# Reading an antibody interface on a winged helix domain

The target is an ArnR1-like winged helix-turn-helix domain-containing protein from Capnocytophaga, or possibly one domain of it: MLLEEKIYLLQLIRDVNKGEEVSIPSIDRRIIRKYPEIIYQGKLKMYLSDLEEEGYLAFVDAITLQLTQKGKDCLTLYKPQQE

The starting binder is an antibody Fv: VH: DVQLQESGPSLVKPSQTLSLTCSVTGDPRNVYLLSWIRKFPGNRLEYMGYVLRSGKTGYNPSLKSRISITRDTSKNQYYLDLNSVTTEDTATYYCANNWPDYWGQGTLVTVSA VL: DIVLTQSPATLSVTPGNSVSLSCRASQSFDDFLHWYQQKSHESPRLLIKYADIRESGIPSRFSGSGSGTDFTLSINSVETEDFGMYFCQQIPSKLSTFGGGTKLEIK

Computed backbone of the complex, before any changes:
Amino acid sequence: MLLEEKIYLLQLIRDVNKGEEVSIPSIDRRIIRKYPEIIYQGKLKMYLSDLEEEGYLAFVDAITLQLTQKGKDCLTLYKPQQE
Amino acid sequence: DVQLQESGPSLVKPSQTLSLTCSVTGDPRNVYLLSWIRKFPGNRLEYMGYVLRSGKTGYNPSLKSRISITRDTSKNQYYLDLNSVTTEDTATYYCANNWPDYWGQGTLVTVSA
Amino acid sequence: DIVLTQSPATLSVTPGNSVSLSCRASQSFDDFLHWYQQKSHESPRLLIKYADIRESGIPSRFSGSGSGTDFTLSINSVETEDFGMYFCQQIPSKLSTFGGGTKLEIK
Repeated sequence: MLLEEKIYLLQLIRDVNKGEEVSIPSIDRRIIRKYPEIIYQGKLKMYLSDLEEEGYLAFVDAITLQLTQKGKDCLTLYKPQQE
Repeated sequence: DVQLQESGPSLVKPSQTLSLTCSVTGDPRNVYLLSWIRKFPGNRLEYMGYVLRSGKTGYNPSLKSRISITRDTSKNQYYLDLNSVTTEDTATYYCANNWPDYWGQGTLVTVSA
Repeated sequence: DIVLTQSPATLSVTPGNSVSLSCRASQSFDDFLHWYQQKSHESPRLLIKYADIRESGIPSRFSGSGSGTDFTLSINSVETEDFGMYFCQQIPSKLSTFGGGTKLEIK
């Protein structure tokens, strides 16, 4: 998993969430529009599993996840490139 | 690229506990959630429940706490226990990863005296 | 609980003709509806996700449509390999549910 893909996914999870829990189907459909390669190969679920194992997110139920404090802190410390 | 295979007895007597194992091979990162689903005679599917990598579970209320789904992280195996079975629990049982993405081949379990 | 009602229960068709299978939900929800095919002696196979997105490797003759409570799986020019069971599945906020299935069989 590339660093920029990790950061993008964490940012997407943060930005989709109007509350504490984020719908995995909502993330999946949003990625289809920008990173279709991930969808075709099933990489999203593998990436989410990697992030969960590294402690950045937690699965709440069959279709819901949320960022951990480590995940939120990672985004706070990330310094995006100038655009 | 994950493969799922159910194993366990094909015949169980009423009032006993039905116990099945799902063995997962391939990349375990492809399984953030493992589900058990059964297909009754007459082709009706029922989602029984799931277990997350954390061990947290969610169960179909119709199974009234008869169900237990667990995992063994060291063996990459998942287990279904269904207590106090009746002939109405006769079905083909599947394990499946995620929503599901992939299904095991299924195992027919007959509950009969 | 959301109940998914599939109709018809059985659909007989001559190969080459087109068909539509219906799945209706008891309550409106997001388009988190999937369609599965189960051929004889096989496990279910995911065809369509999120109502209208074809899974990789699924032939273009399969398409999904609908939103809210009414969803349709369309098969243009049915082939002999398409016969079998078709299930819709909803992914709600708590637990997934399945429709009762439609059997697609040769006329």

The site includes a helical stretch from I24 to R33, another around K45 to E52, and a strand and loop running from F59 to I63. Binder residues carry HC or LC for heavy or light chain, and all others belong to the target. Numbering is sequential along each chain. Every structure and binding effect here is inferred by computation, and none has been measured.

Each design modifies the baseline, the best binder so far, and its substitutions are kept only if the prediction improves.

## Around the target's A62 and I63

The first design, HC Y50V, is predicted to bind much more weakly than the starting Fv. The tyrosine, in CDR-H2, rests against D61 and A62. With valine the complex has no reliable modelled arrangement, so the new contacts are unknown, but a short branched side chain probably cannot cover the same surface as a ring.

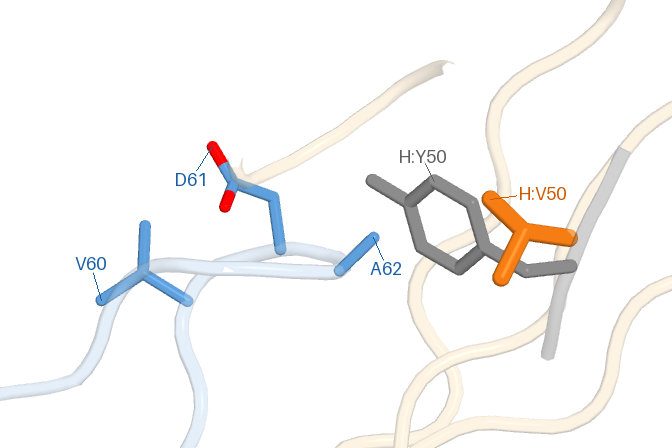
HC Y50V laid onto the earlier pose beside V60, D61 and A62, with the old side chain gray, the new one orange and the target's residues blue. In every panel, a dashed line is a polar contact in that particular model; the description keeps to bonds found in a majority of the models.

Pairing HC L34V/LC I91L is predicted to boost binding, and this becomes the baseline. Neither residue at HC 34 in CDR-H1 makes lasting contact with the target. In CDR-L3, LC L91 only grazes I63, where isoleucine sat snugly, and elsewhere HC Y32 loses its hydrogen bond to the A62 backbone. These contacts do not explain the gain, and neither substitution can be credited alone.

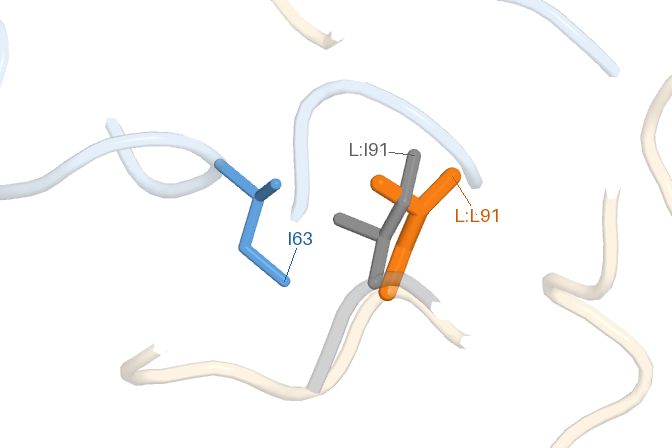
LC I91L next to the target's I63.

## The heavy chain across helix and strand

HC N30S leaves predicted binding about the same, so it is not kept. This CDR-H1 asparagine brushes G42, K45 and M46. Serine settles against M46, and the bond from HC Y32 to A62 returns, apparently with little net benefit.

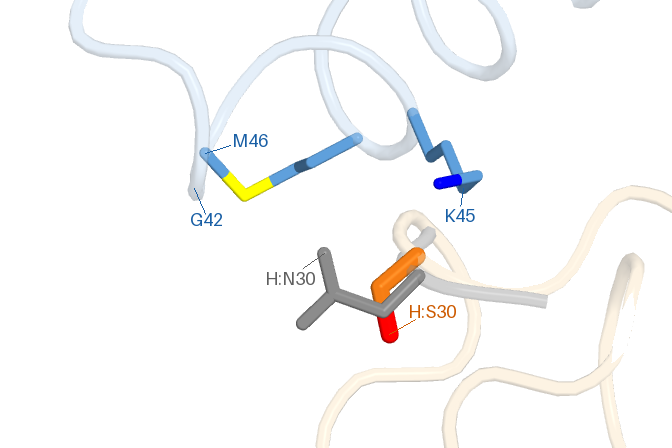
HC N30S near G42, K45 and M46.

With HC L52A, the Fv is predicted to bind more weakly. The CDR-H2 leucine lies across F59 and D61, while alanine meets only A62. HC Y50 also leaves D61, and HC K56 loses its hydrogen bond to the V60 backbone. New contacts elsewhere seem unable to make up for the loosened fit along the strand.

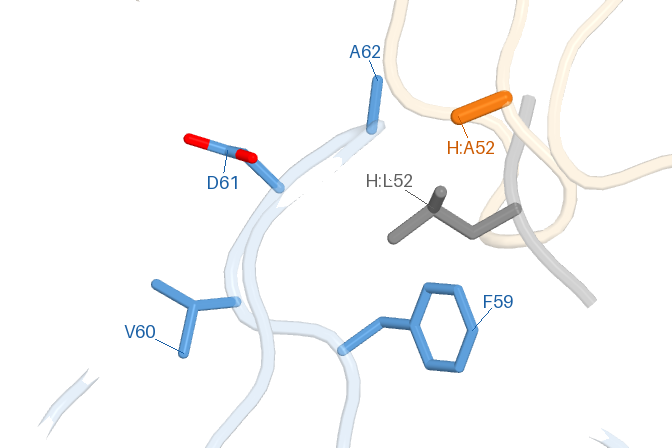
HC L52A with F59, V60, D61 and A62.

HC R29Y is predicted to diminish binding. The CDR-H1 arginine leans on M46 and forms a salt bridge with D50, and tyrosine retains only the backbone hydrogen bond to S49. Arginine's long hydrocarbon stem and positive tip plausibly suit a surface where methionine neighbors an acid.

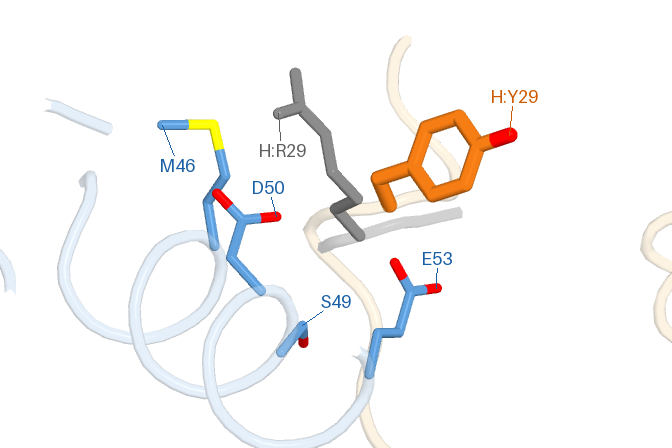
HC R29Y facing M46, S49, D50 and E53.

The HC L52K design is predicted to bind far more weakly. Leucine contacts F59 and D61, but the lysine variant cannot be placed on the target with any certainty. Although D61 might look like a partner for a positive charge, the result suggests that nonpolar contact with F59 matters more.

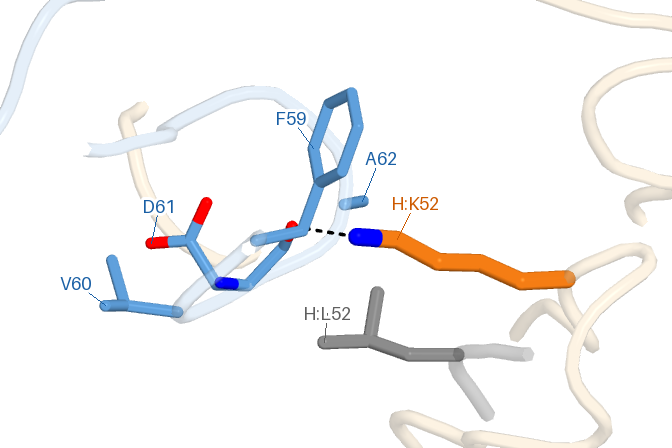
HC L52K alongside the target segment from F59 to A62.

HC Y32L is predicted to boost binding and joins the baseline. In CDR-H1, tyrosine touches I24, K45 and F59. Leucine keeps K45 and F59 and exchanges I24 for L48 and S49, while HC R29 loses its backbone bond to S49. A smaller aliphatic side chain may nest better between the helix and F59.

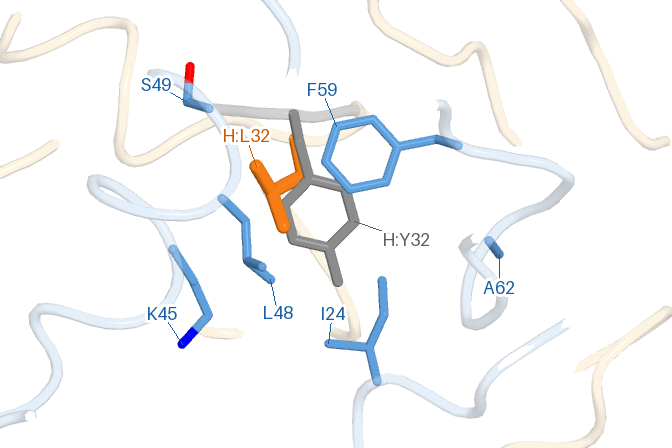
HC Y32L among I24, K45, L48, S49, F59 and A62.

Introducing HC L52E is predicted to diminish binding. Glutamate contacts D61 and A62 and hydrogen bonds to the A62 backbone, but gives up leucine's contact with F59 and brings a negative charge near D61. With alanine, lysine and glutamate all falling short, this position appears to favor hydrophobic bulk.

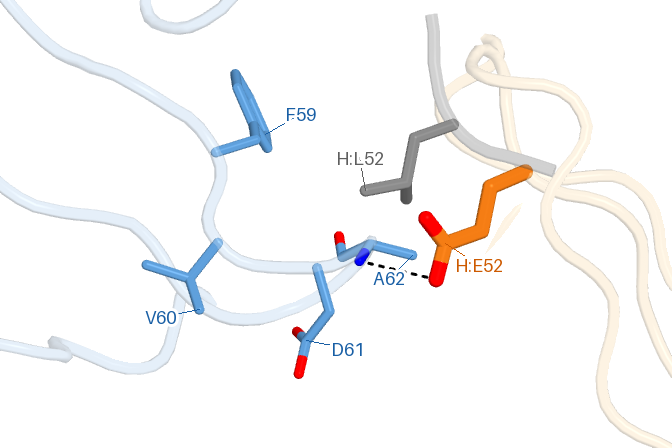
HC L52E beside F59, V60, D61 and A62.

## CDR-L3 beside the target loop

LC S93E makes no appreciable difference to predicted binding, and the baseline stands. Serine sits against I63, whereas glutamate only skims D61 and I63. Close contact from this position seems to contribute little.

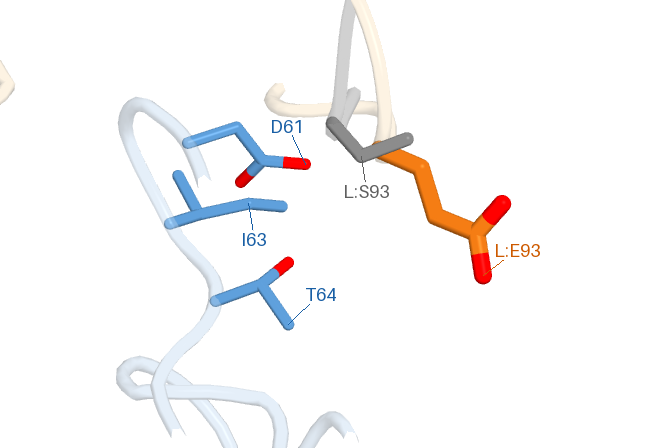
LC S93E near D61, I63 and T64.

## The target's D50 and E52

A design carrying HC R29L is predicted to bind much more weakly. Leucine stays against S49 and restores the backbone bond there, but the M46 contact and D50 salt bridge disappear. Across the interface, LC K49 also loses its salt bridge to D28. As with tyrosine, an uncharged side chain seems a poor stand-in for this arginine.

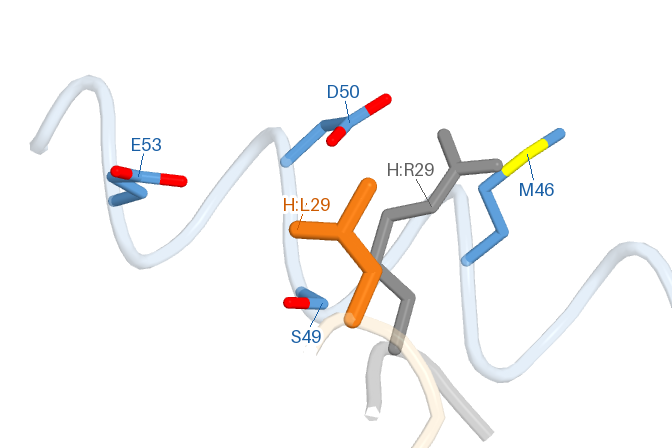
HC R29L with M46, S49, D50 and E53.

HC R53L is predicted to diminish binding sharply. This CDR-H2 arginine hydrogen bonds to S49 and forms a salt bridge with E52, and leucine makes only glancing contact with either. A likely cost is putting a greasy group beside polar target atoms that it cannot satisfy.

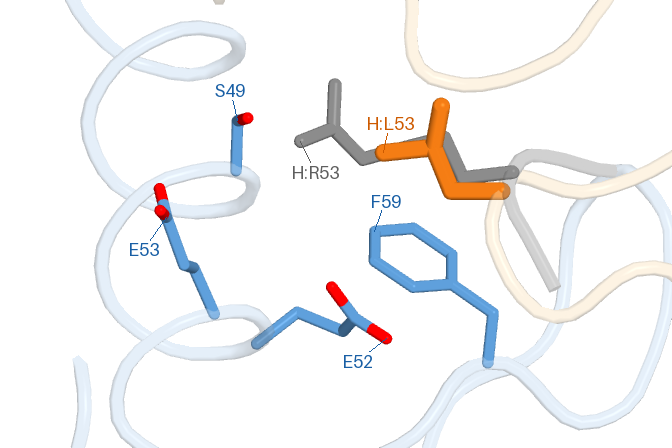
HC R53L near S49, E52, E53 and F59.

## CDR-H1 and CDR-L2

Together, HC L33R/LC Y50F give a design predicted to bind far more weakly. Arginine at HC 33 still meets A62. Phenylalanine at LC 50 stays against P25 and D28 and makes a backbone hydrogen bond to target R29, but lacks the hydroxyl with which tyrosine can bond to D28. HC L52 also leaves F59, and the salt bridge from LC D52 to R33 breaks. The added charge, the missing hydroxyl or both could be responsible.

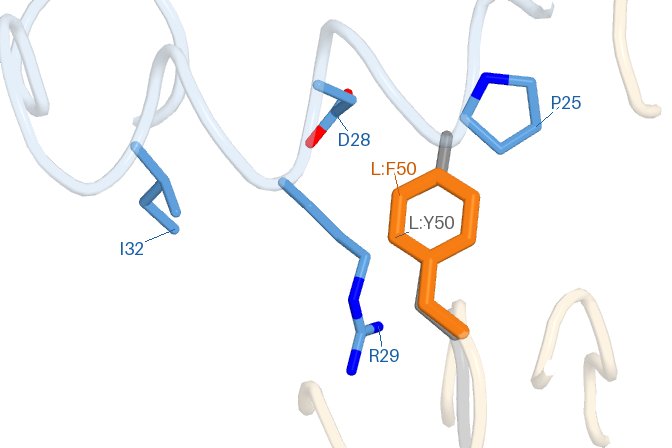
LC Y50F with the target's P25, D28, R29 and I32.

HC R29V/L32V is predicted to diminish binding greatly. The baseline residues span K45, M46, L48, S49, D50 and F59, and the double variant yields no dependable pose for comparison. Valine may be too short at either position, but the effects cannot be separated.

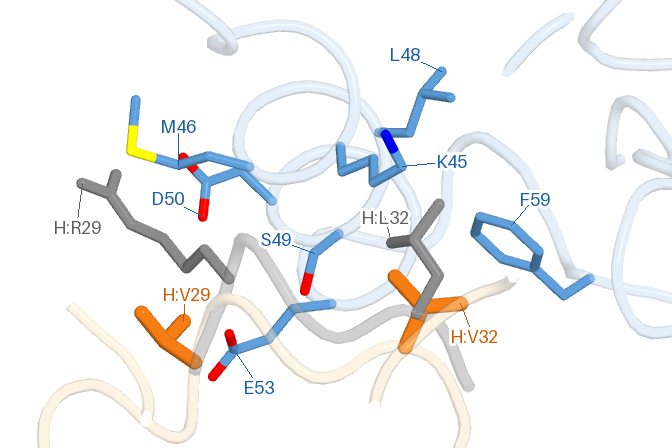
HC R29V/L32V beside K45, M46, L48, S49, D50 and F59.

With HC L33A/LC Y50R, the antibody is predicted to bind more weakly. Alanine no longer reaches A62. Arginine forms a salt bridge with D28 but drops the tyrosine's contacts with the target's P25 and R29, and LC D52 and LC I53 lose their hold on R33 and I32, respectively. A new charge pair apparently does not repay the lost surface, though either substitution could carry the cost.

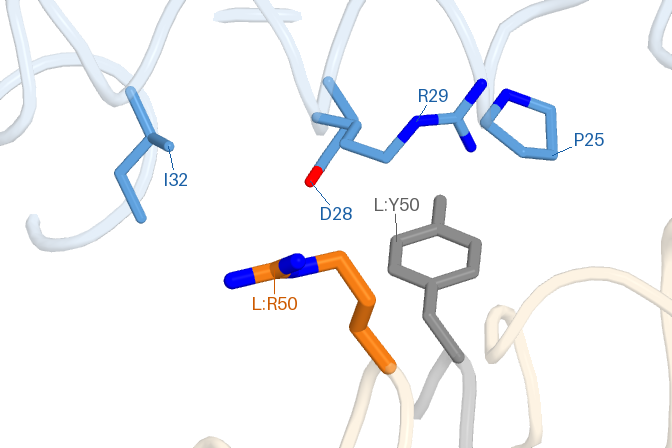
LC Y50R facing the target's P25, D28, R29 and I32.

## The light chain loops and the E52 contact

LC P92L yields a design predicted to bind more tightly, which becomes the baseline. Proline and leucine both make only faint contact with I63 from CDR-L3. The differences lie elsewhere: HC W99 comes against P25 and D28, LC D30 forms a salt bridge with target R29, and HC K56 loses its bond to V60. Proline restricts the backbone, so replacing it may let nearby loops settle against the helix.

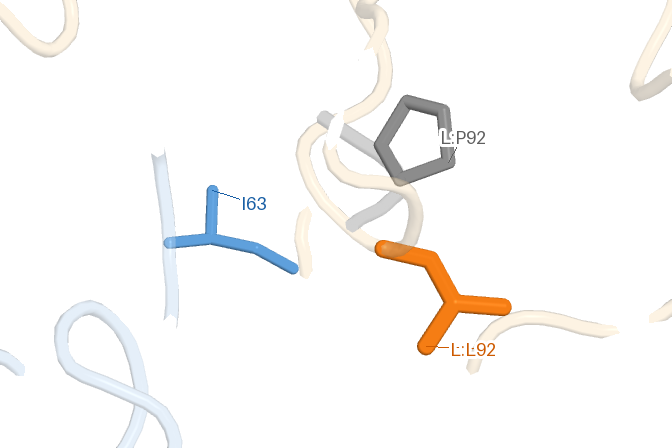
LC P92L next to I63.

For HC R53N, predicted binding is essentially unchanged, and arginine stays. Asparagine gives up the S49 hydrogen bond and the E52 salt bridge, keeping just a light touch on E52. Those bonds therefore look dispensable, and leucine's penalty on the earlier baseline more likely reflects its nonpolar character.

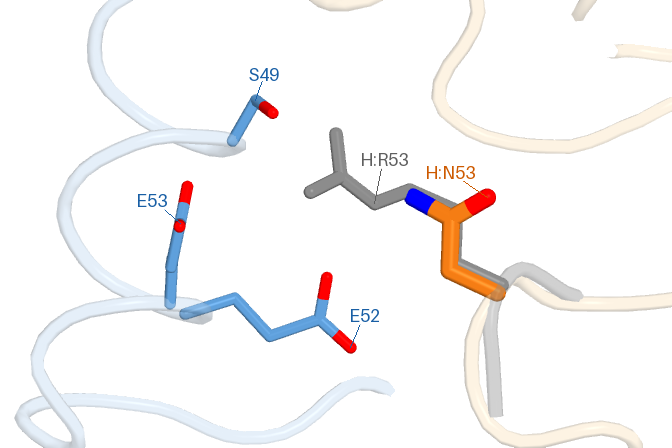
HC R53N near S49, E52 and E53.

Combining HC R53N/LC F32W is predicted to diminish binding steeply. Here the asparagine hydrogen bonds to E52. In CDR-L1, phenylalanine covers the target's P25, S26 and R29, while tryptophan shifts to I24 and P25, and HC W99 loses contact with P25 and D28. Since HC R53N alone is neutral, the tryptophan is the likely cause, by itself or in combination, perhaps because its larger ring crowds this patch.

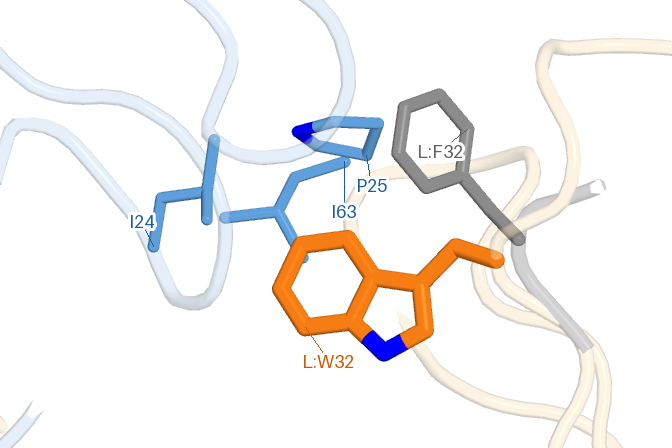
LC F32W beside I24, P25 and I63, with the old binder laid onto the new pose.

## The whole interface

The best design carries HC Y32L/L34V and LC I91L/P92L. Its interface is modelled with confidence, and it is predicted to bind much more tightly than the starting Fv.

Its sequence is: VH: DVQLQESGPSLVKPSQTLSLTCSVTGDPRNVLLVSWIRKFPGNRLEYMGYVLRSGKTGYNPSLKSRISITRDTSKNQYYLDLNSVTTEDTATYYCANNWPDYWGQGTLVTVSA VL: DIVLTQSPATLSVTPGNSVSLSCRASQSFDDFLHWYQQKSHESPRLLIKYADIRESGIPSRFSGSGSGTDFTLSINSVETEDFGMYFCQQLLSKLSTFGGGTKLEIK

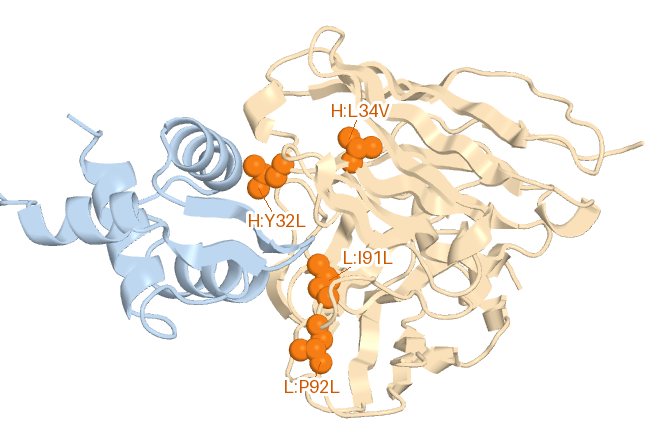
The final complex, with the target pale blue, the binder pale orange and side chains that differ from the start as orange spheres.

On the heavy chain, the predictions favor leucines at HC 32 and HC 52 around F59, and tyrosine at HC 50 over D61 and A62. They favor arginine at HC 29, where it reaches both M46 and D50. HC 53 appears to need polarity more than charge, while HC 30 and LC 93 tolerate the polar substitutions tried.

Around the target's P25, D28 and R29, the favored arrangement has the rings of HC W99, LC F32 and LC Y50, flanked by LC K49 opposite D28 and light chain aspartates opposite target R29 and R33. The evidence for LC F32 and LC Y50 comes from paired substitutions, and the others are supported only by modelled contacts. Leucine is preferred over proline at LC 92, seemingly through an indirect effect.

The predictions argue against shrinking HC 50 or HC 52, putting either charge at HC 52, swapping HC R29 or HC R53 for hydrophobic residues, and probably enlarging LC F32. On this target, an extra hydrogen bond or salt bridge is not expected to help if it costs an existing close fit.